Student: The target is a DUF952 domain-containing protein from Palleronia marisminoris: MRIYKVFRAAEWAELERAGETAGSLDDQRDGFIHFSTKDQLGGTLAKHFQGEHGLILAAVETEGLHDRDLKWEAAANGKDYPHLYRPLSLDDVVWHHEIPREGVDTMGLGDE

The starting nanobody, numbered sequentially along its chain, is: EVQLVESGGGLVQAGGSLRLSCVASGITFEPGSQAWYRQPPGNERDWVATIMGRITAAADSVKGRFTVSRDNAKNTLYLQMNSLEPEDTATYYCWDRFNRIWGQGTLVTVSS

Tutor: Every structure and binding outcome here is a computed prediction, not a measurement.

Student: Does binding get better or worse with P31L in the binder's CDR1, T50E in CDR2 and F98Y in CDR3?

Tutor: Far worse, by prediction, so the start remains our reference. Originally Pro31 rests on target Arg86, Thr50 grazes target Gln28, Arg29 and Gly31, and Phe98 lies against target Arg68, Asp69, Lys71 and Tyr85. The variant cannot be placed reliably, and no single swap can be blamed.

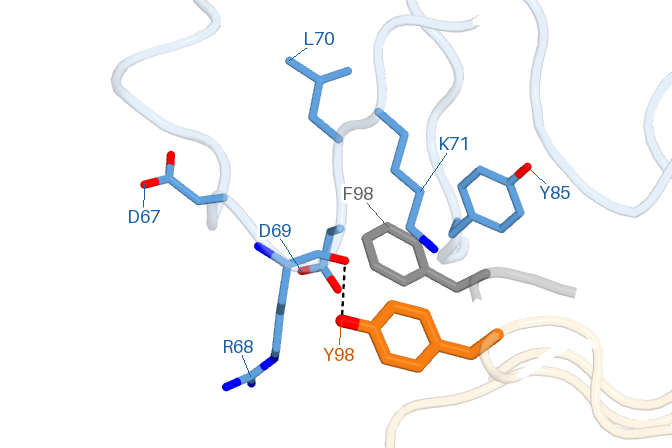
F98Y near target Arg68, Lys71 and Tyr85, with the old side chain gray, the new one orange and target residues blue. Only one of the repeated predictions is pictured each time, with dashes for its possible hydrogen bonds; the text goes by what most predictions agree on, which may be fewer bonds.

Student: Would T50I, I55L and F98V together loosen the grip?

Tutor: Yes, the predicted grip loosens greatly. Ile55, in CDR2, normally covers target Glu20, Thr21, Ala22 and Pro87. Leucine changes that shape, isoleucine removes Thr50's hydroxyl and valine removes Phe98's ring. Any could matter, since no dependable pose emerges.

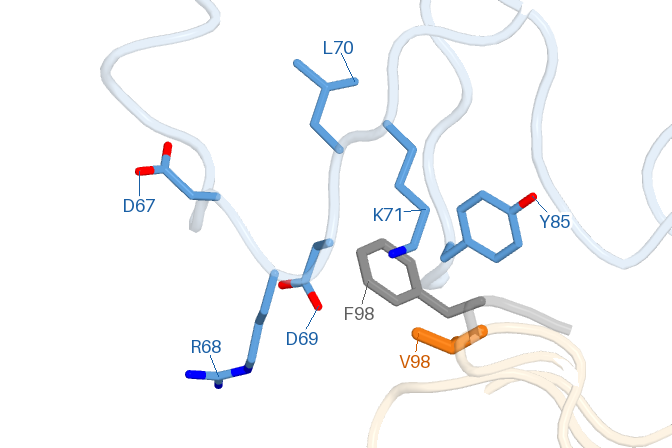
F98V beside target Arg68, Asp69, Lys71 and Tyr85.

Student: Is I55K a stronger binder than the reference?

Tutor: No, it is predicted to be much weaker. Lys55 forms a salt bridge with target Glu14 and keeps Ala22, but leaves Glu20, Thr21 and Pro87. The binder's Ser33 also loses target Tyr85. A charge pair apparently cannot replace isoleucine's compact, nonpolar fit.

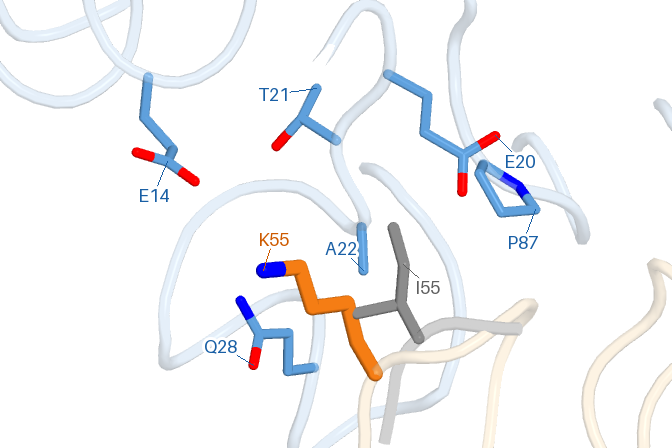
I55K with target Glu14, Glu20, Thr21, Ala22 and Pro87.

Student: Do P31V, G53T and F98I together improve or worsen binding?

Tutor: They most likely worsen it greatly. Gly53, in CDR2, only brushes target Pro87, and threonine adds bulk there, while Pro31 and Phe98 both lose their rings. The modelled placement is too uncertain to separate these effects.

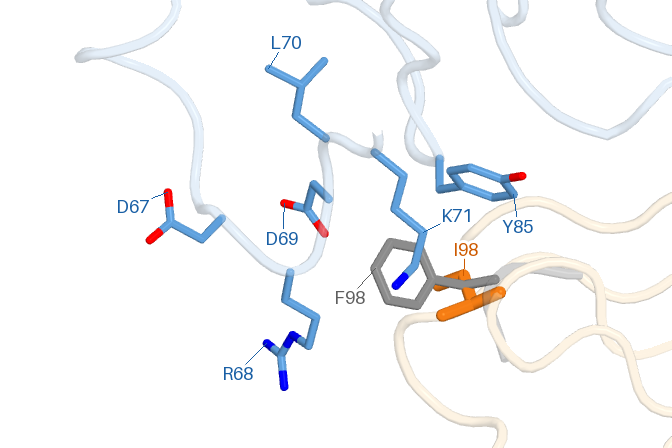
F98I near target Arg68, Lys71 and Tyr85.

Student: Would the binder lose grip with G32N, R54K and F98Y?

Tutor: No, its predicted grip tightens, and this becomes the reference. Tyr98 keeps the ring contacts with target Arg68, Lys71 and Tyr85 and its backbone hydrogen bond to Lys71, and adds a bond to Arg68's backbone. Asn32, in CDR1, skims target Tyr85 as glycine did. Lys54, in CDR2, drops arginine's salt bridge to target Glu20. Elsewhere, the binder's Thr50 gains a hydrogen bond to target Gln28's backbone, while Ser33 trades Tyr85 for contact with target Gly31. Tyrosine's extra bond may help, but the credit belongs to the trio.

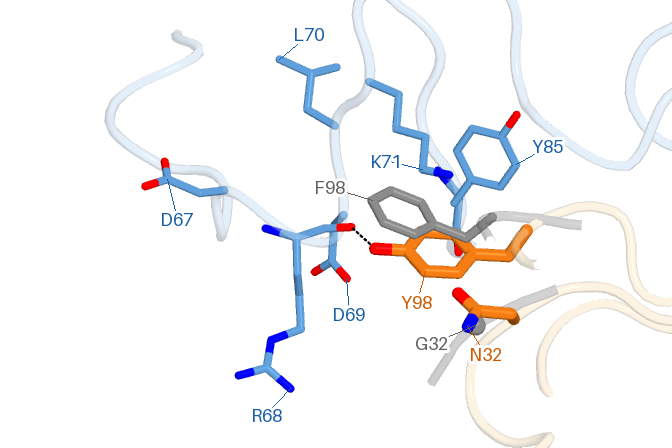
F98Y and G32N with target Arg68, Lys71 and Tyr85.

Student: Does R100K, in CDR3, make a stronger binder?

Tutor: No, the prediction is about equivalent, so arginine stays. Arg100 has no lasting target contact in this reference, whereas Lys100 pairs with target Glu73. Water may compete for that salt bridge, leaving little net gain.

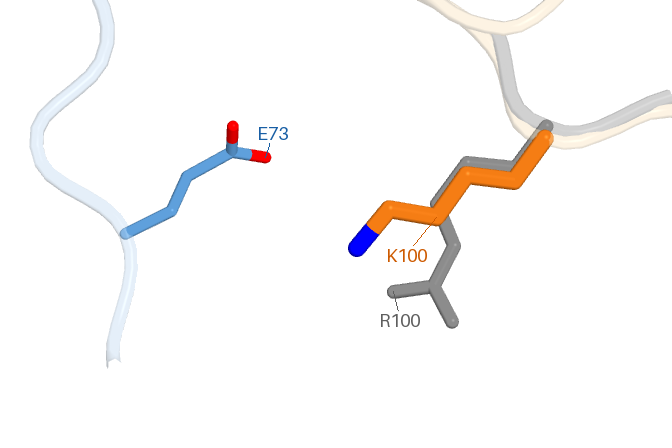
R100K and target Glu73.

Student: Is binding better or worse with Y98W?

Tutor: Most likely neither, and we keep tyrosine. Trp98 holds the same target patch, adding Asp69 and Leu70, but loses the hydrogen bond to Arg68's backbone. The broader ring plausibly offsets the missing hydroxyl.

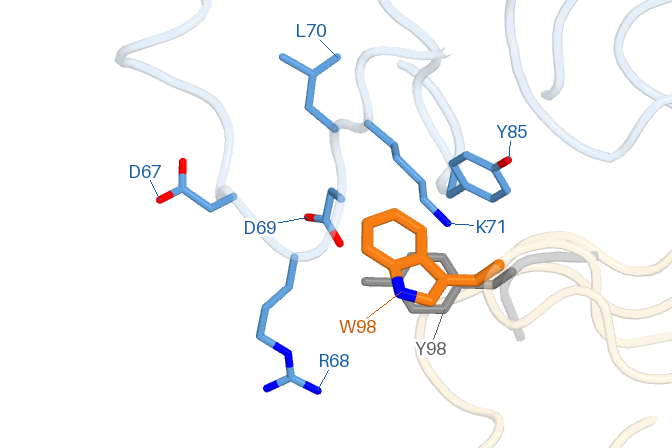
Y98W among target Arg68, Asp69, Leu70, Lys71 and Tyr85.

Student: Would Y98D loosen the grip?

Tutor: Yes, drastically in the model, which finds no trustworthy pose. Aspartate might seem suited to target Arg68 and Lys71, but their long side chains also offer nonpolar surface, which a ring can cover and a short acid cannot.

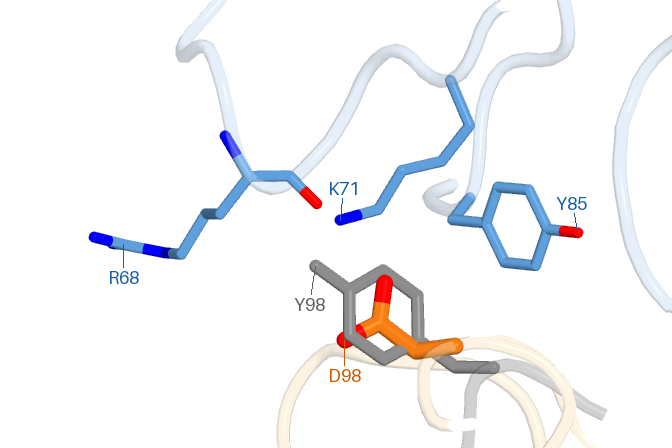
Y98D near target Arg68, Lys71 and Tyr85.

Student: Is Y98I stronger than the reference?

Tutor: No, it is expected to be far weaker. Ile98 retains the backbone bond to target Lys71 and touches Lys71 and Tyr85, but loses Arg68 entirely. New hydrogen bonds from the binder's Asn32 and Arg97 do not compensate. Being hydrophobic seems insufficient here without an aromatic ring's reach and flat face.

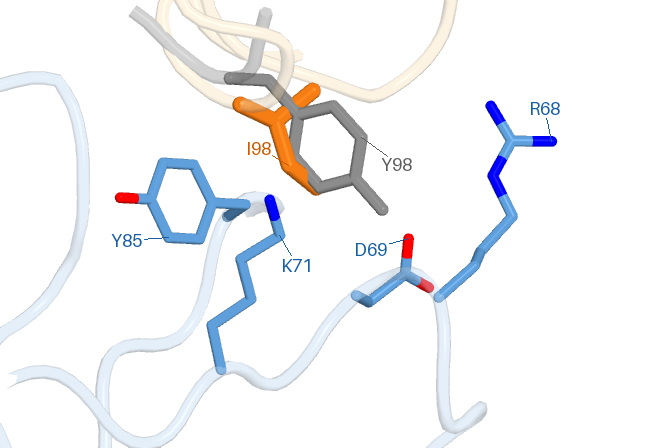
Y98I with target Arg68, Asp69, Lys71 and Tyr85.

Student: Do S33P, T50D and Y98W together help or hurt?

Tutor: They most likely hurt badly, leaving no reliable pose. Ser33, in CDR1, sits against target Gly31, and Thr50 bonds to target Gln28's backbone. Since Y98W alone is tolerated, suspicion falls on the rigid proline, the new charge, or the combination.

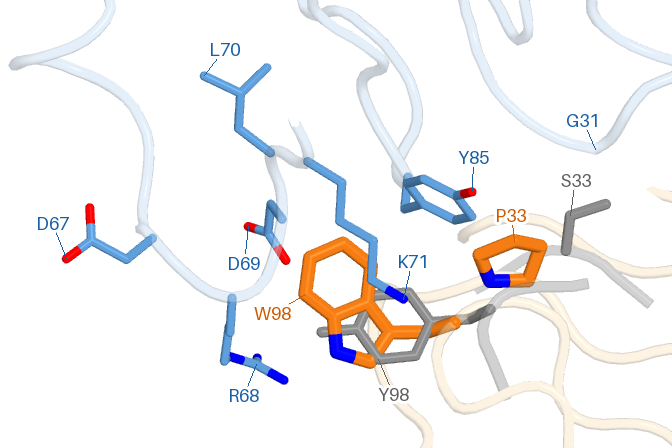
Y98W and S33P with target Gly31, Arg68, Lys71 and Tyr85.

Student: Would R97S, in CDR3, cost the binder its grip?

Tutor: No, the predicted grip tightens, and Ser97 joins the reference. Arg97 leans on target Phe32 and Tyr85, while serine sits against target Gly31 and hydrogen-bonds to its backbone. A small polar residue probably suits this loop better than a long charged one.

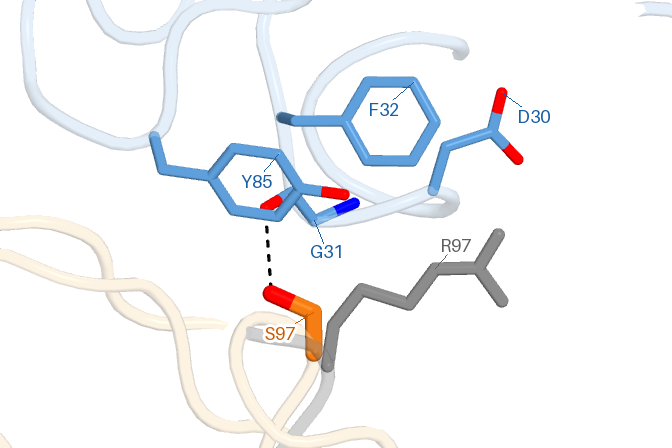
R97S beside target Asp30, Gly31, Phe32 and Tyr85.

Student: Does I55W bind more strongly?

Tutor: No, it is modelled as weaker. Trp55 keeps target Glu20, Thr21 and Ala22 and adds Ala18. However, the binder's framework Tyr37 loses its hydrogen bond to target Arg29's backbone, Trp47 leaves target Leu25, and Met52 leaves target Phe32. The bulky ring may nudge the whole binder out of position.

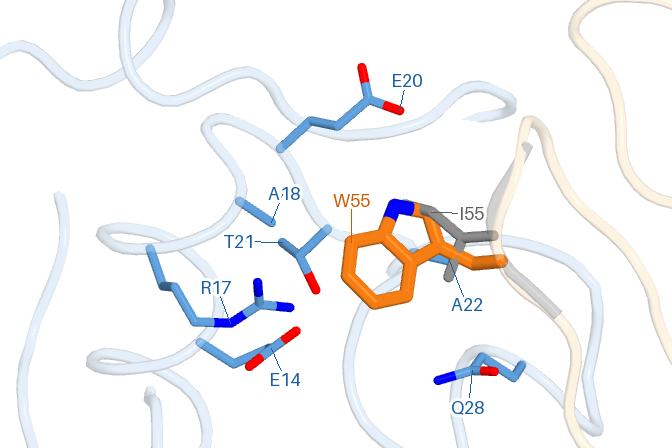
I55W with target Ala18, Glu20, Thr21 and Ala22.

Student: Does binding rise or fall with P31D, M52R and G53S?

Tutor: It most likely falls sharply. Met52, in CDR2, nestles among target Ala22, Phe32, Ile33, Arg86 and Pro87. Arg52 bonds to target Gly31's backbone but otherwise keeps only Arg86 and Pro87. Neither Asp31 nor Ser53 holds the target steadily, and the binder's Asn32 loses a hydrogen bond to target Tyr85's backbone. A charge in that largely nonpolar pocket is a plausible cause, though not an isolated one.

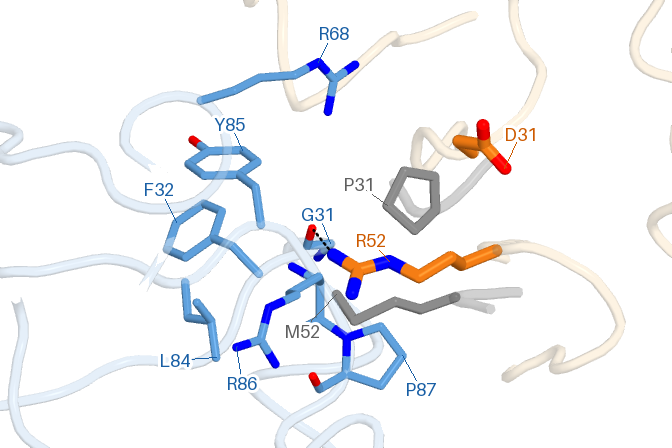
M52R and P31D with target Gly31, Phe32, Arg86 and Pro87.

Student: Would M52R, I55L and R100K weaken the hold?

Tutor: Yes, the computed hold is much looser. Arg52 again misses target Ala22, Phe32 and Ile33, and Leu55 only grazes Ala22, leaving Glu20 and Thr21. Lys100 keeps the Glu73 salt bridge that Arg100 makes in this reference and adds a bond to target Tyr85. R100K alone was neutral earlier, so I suspect the CDR2 swaps.

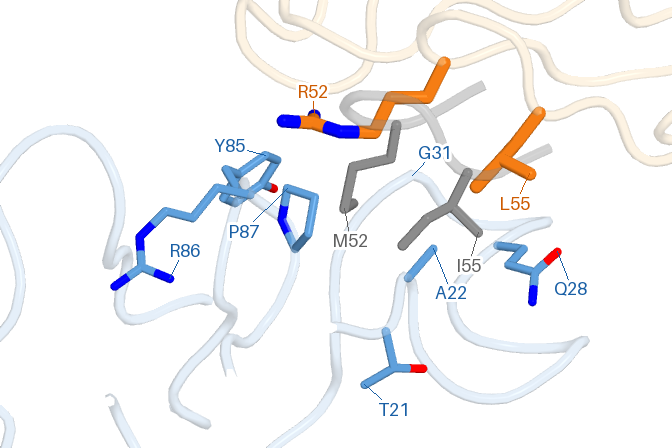
M52R and I55L near target Thr21, Ala22, Arg86 and Pro87.

Student: Is P31D alone stronger than the reference?

Tutor: No, it is predicted to be about equivalent, so proline stays. Proline's contact with target Arg86 becomes light brushes with Tyr85, Arg86 and Pro87, without a salt bridge, and Asn32 loses its bond to Tyr85. Those contacts appear dispensable, which shifts suspicion in the earlier trio toward M52R or G53S.

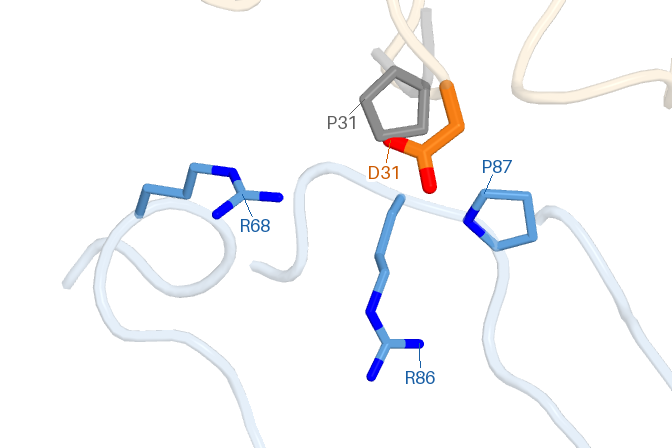
P31D with target Arg68, Arg86 and Pro87.

Student: With S33E, does the nanobody fare better or worse against the target?

Tutor: Far worse, most likely, with no credible pose. Ser33 fits closely against target Gly31. Glutamate probably lacks room there and would bring negative charge near target Asp27 and Asp30.

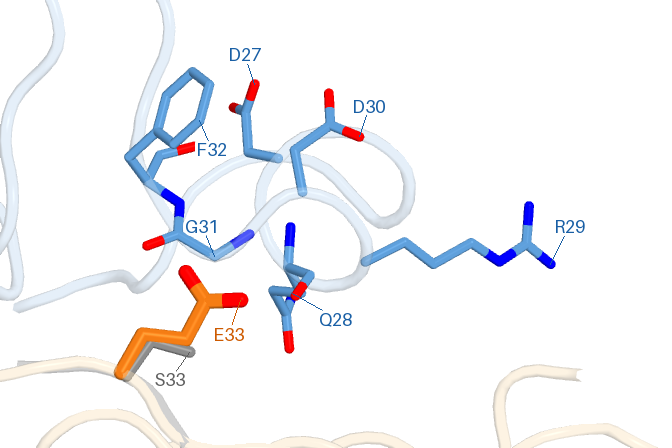
S33E, laid onto the earlier design's pose, near target Asp27, Asp30 and Gly31.

Student: Would M52S lose grip?

Tutor: Yes, the predicted grip loosens. Ser52 loses target Phe32 and Ile33 and only skims Ala22, Arg86 and Pro87. It presumably leaves empty the pocket that methionine's flexible, nonpolar chain fills.

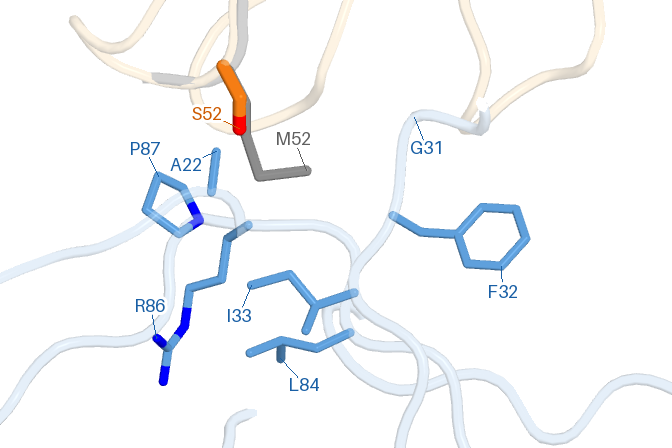
M52S with target Ala22, Phe32, Ile33, Arg86 and Pro87.

Student: Which design is best overall?

Tutor: The one carrying G32N, R54K, R97S and F98Y, predicted to bind far better than the start, with a confidently modelled interface: EVQLVESGGGLVQAGGSLRLSCVASGITFEPNSQAWYRQPPGNERDWVATIMGKITAAADSVKGRFTVSRDNAKNTLYLQMNSLEPEDTATYYCWDSYNRIWGQGTLVTVSS

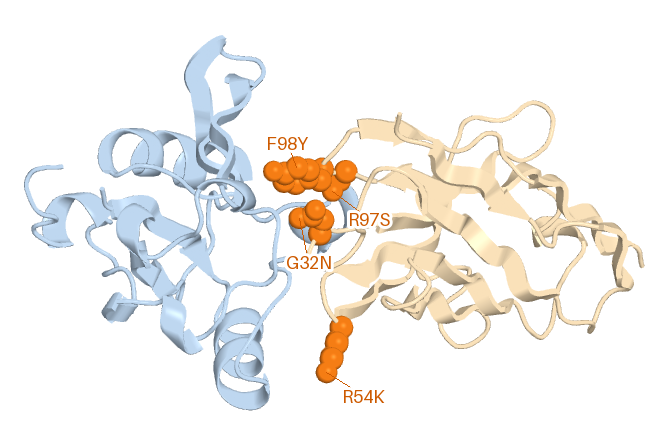
The final complex, with the target pale blue, the binder pale orange and side chains that differ from the start as orange spheres.

Student: What does this target want from a binder?

Tutor: The predictions favor an aromatic ring at binder position 98, against target Arg68, Lys71 and Tyr85. In CDR2, they favor methionine at 52 to fill the pocket by target Phe32 and Ile33, and isoleucine at 55 over target Glu20, Thr21 and Ala22. Around target Gly31, they favor small polar side chains, with serine at both 33 and 97. The binder's Tyr37 and Thr50 add hydrogen bonds to the target's backbone, though neither is tested alone.

Binder position 31 tolerates aspartate, and 100 tolerates lysine. The predictions argue against aspartate or isoleucine at 98, serine and probably arginine at 52, lysine or tryptophan at 55, and glutamate at 33. On this surface, they reward a close fit more than an added salt bridge.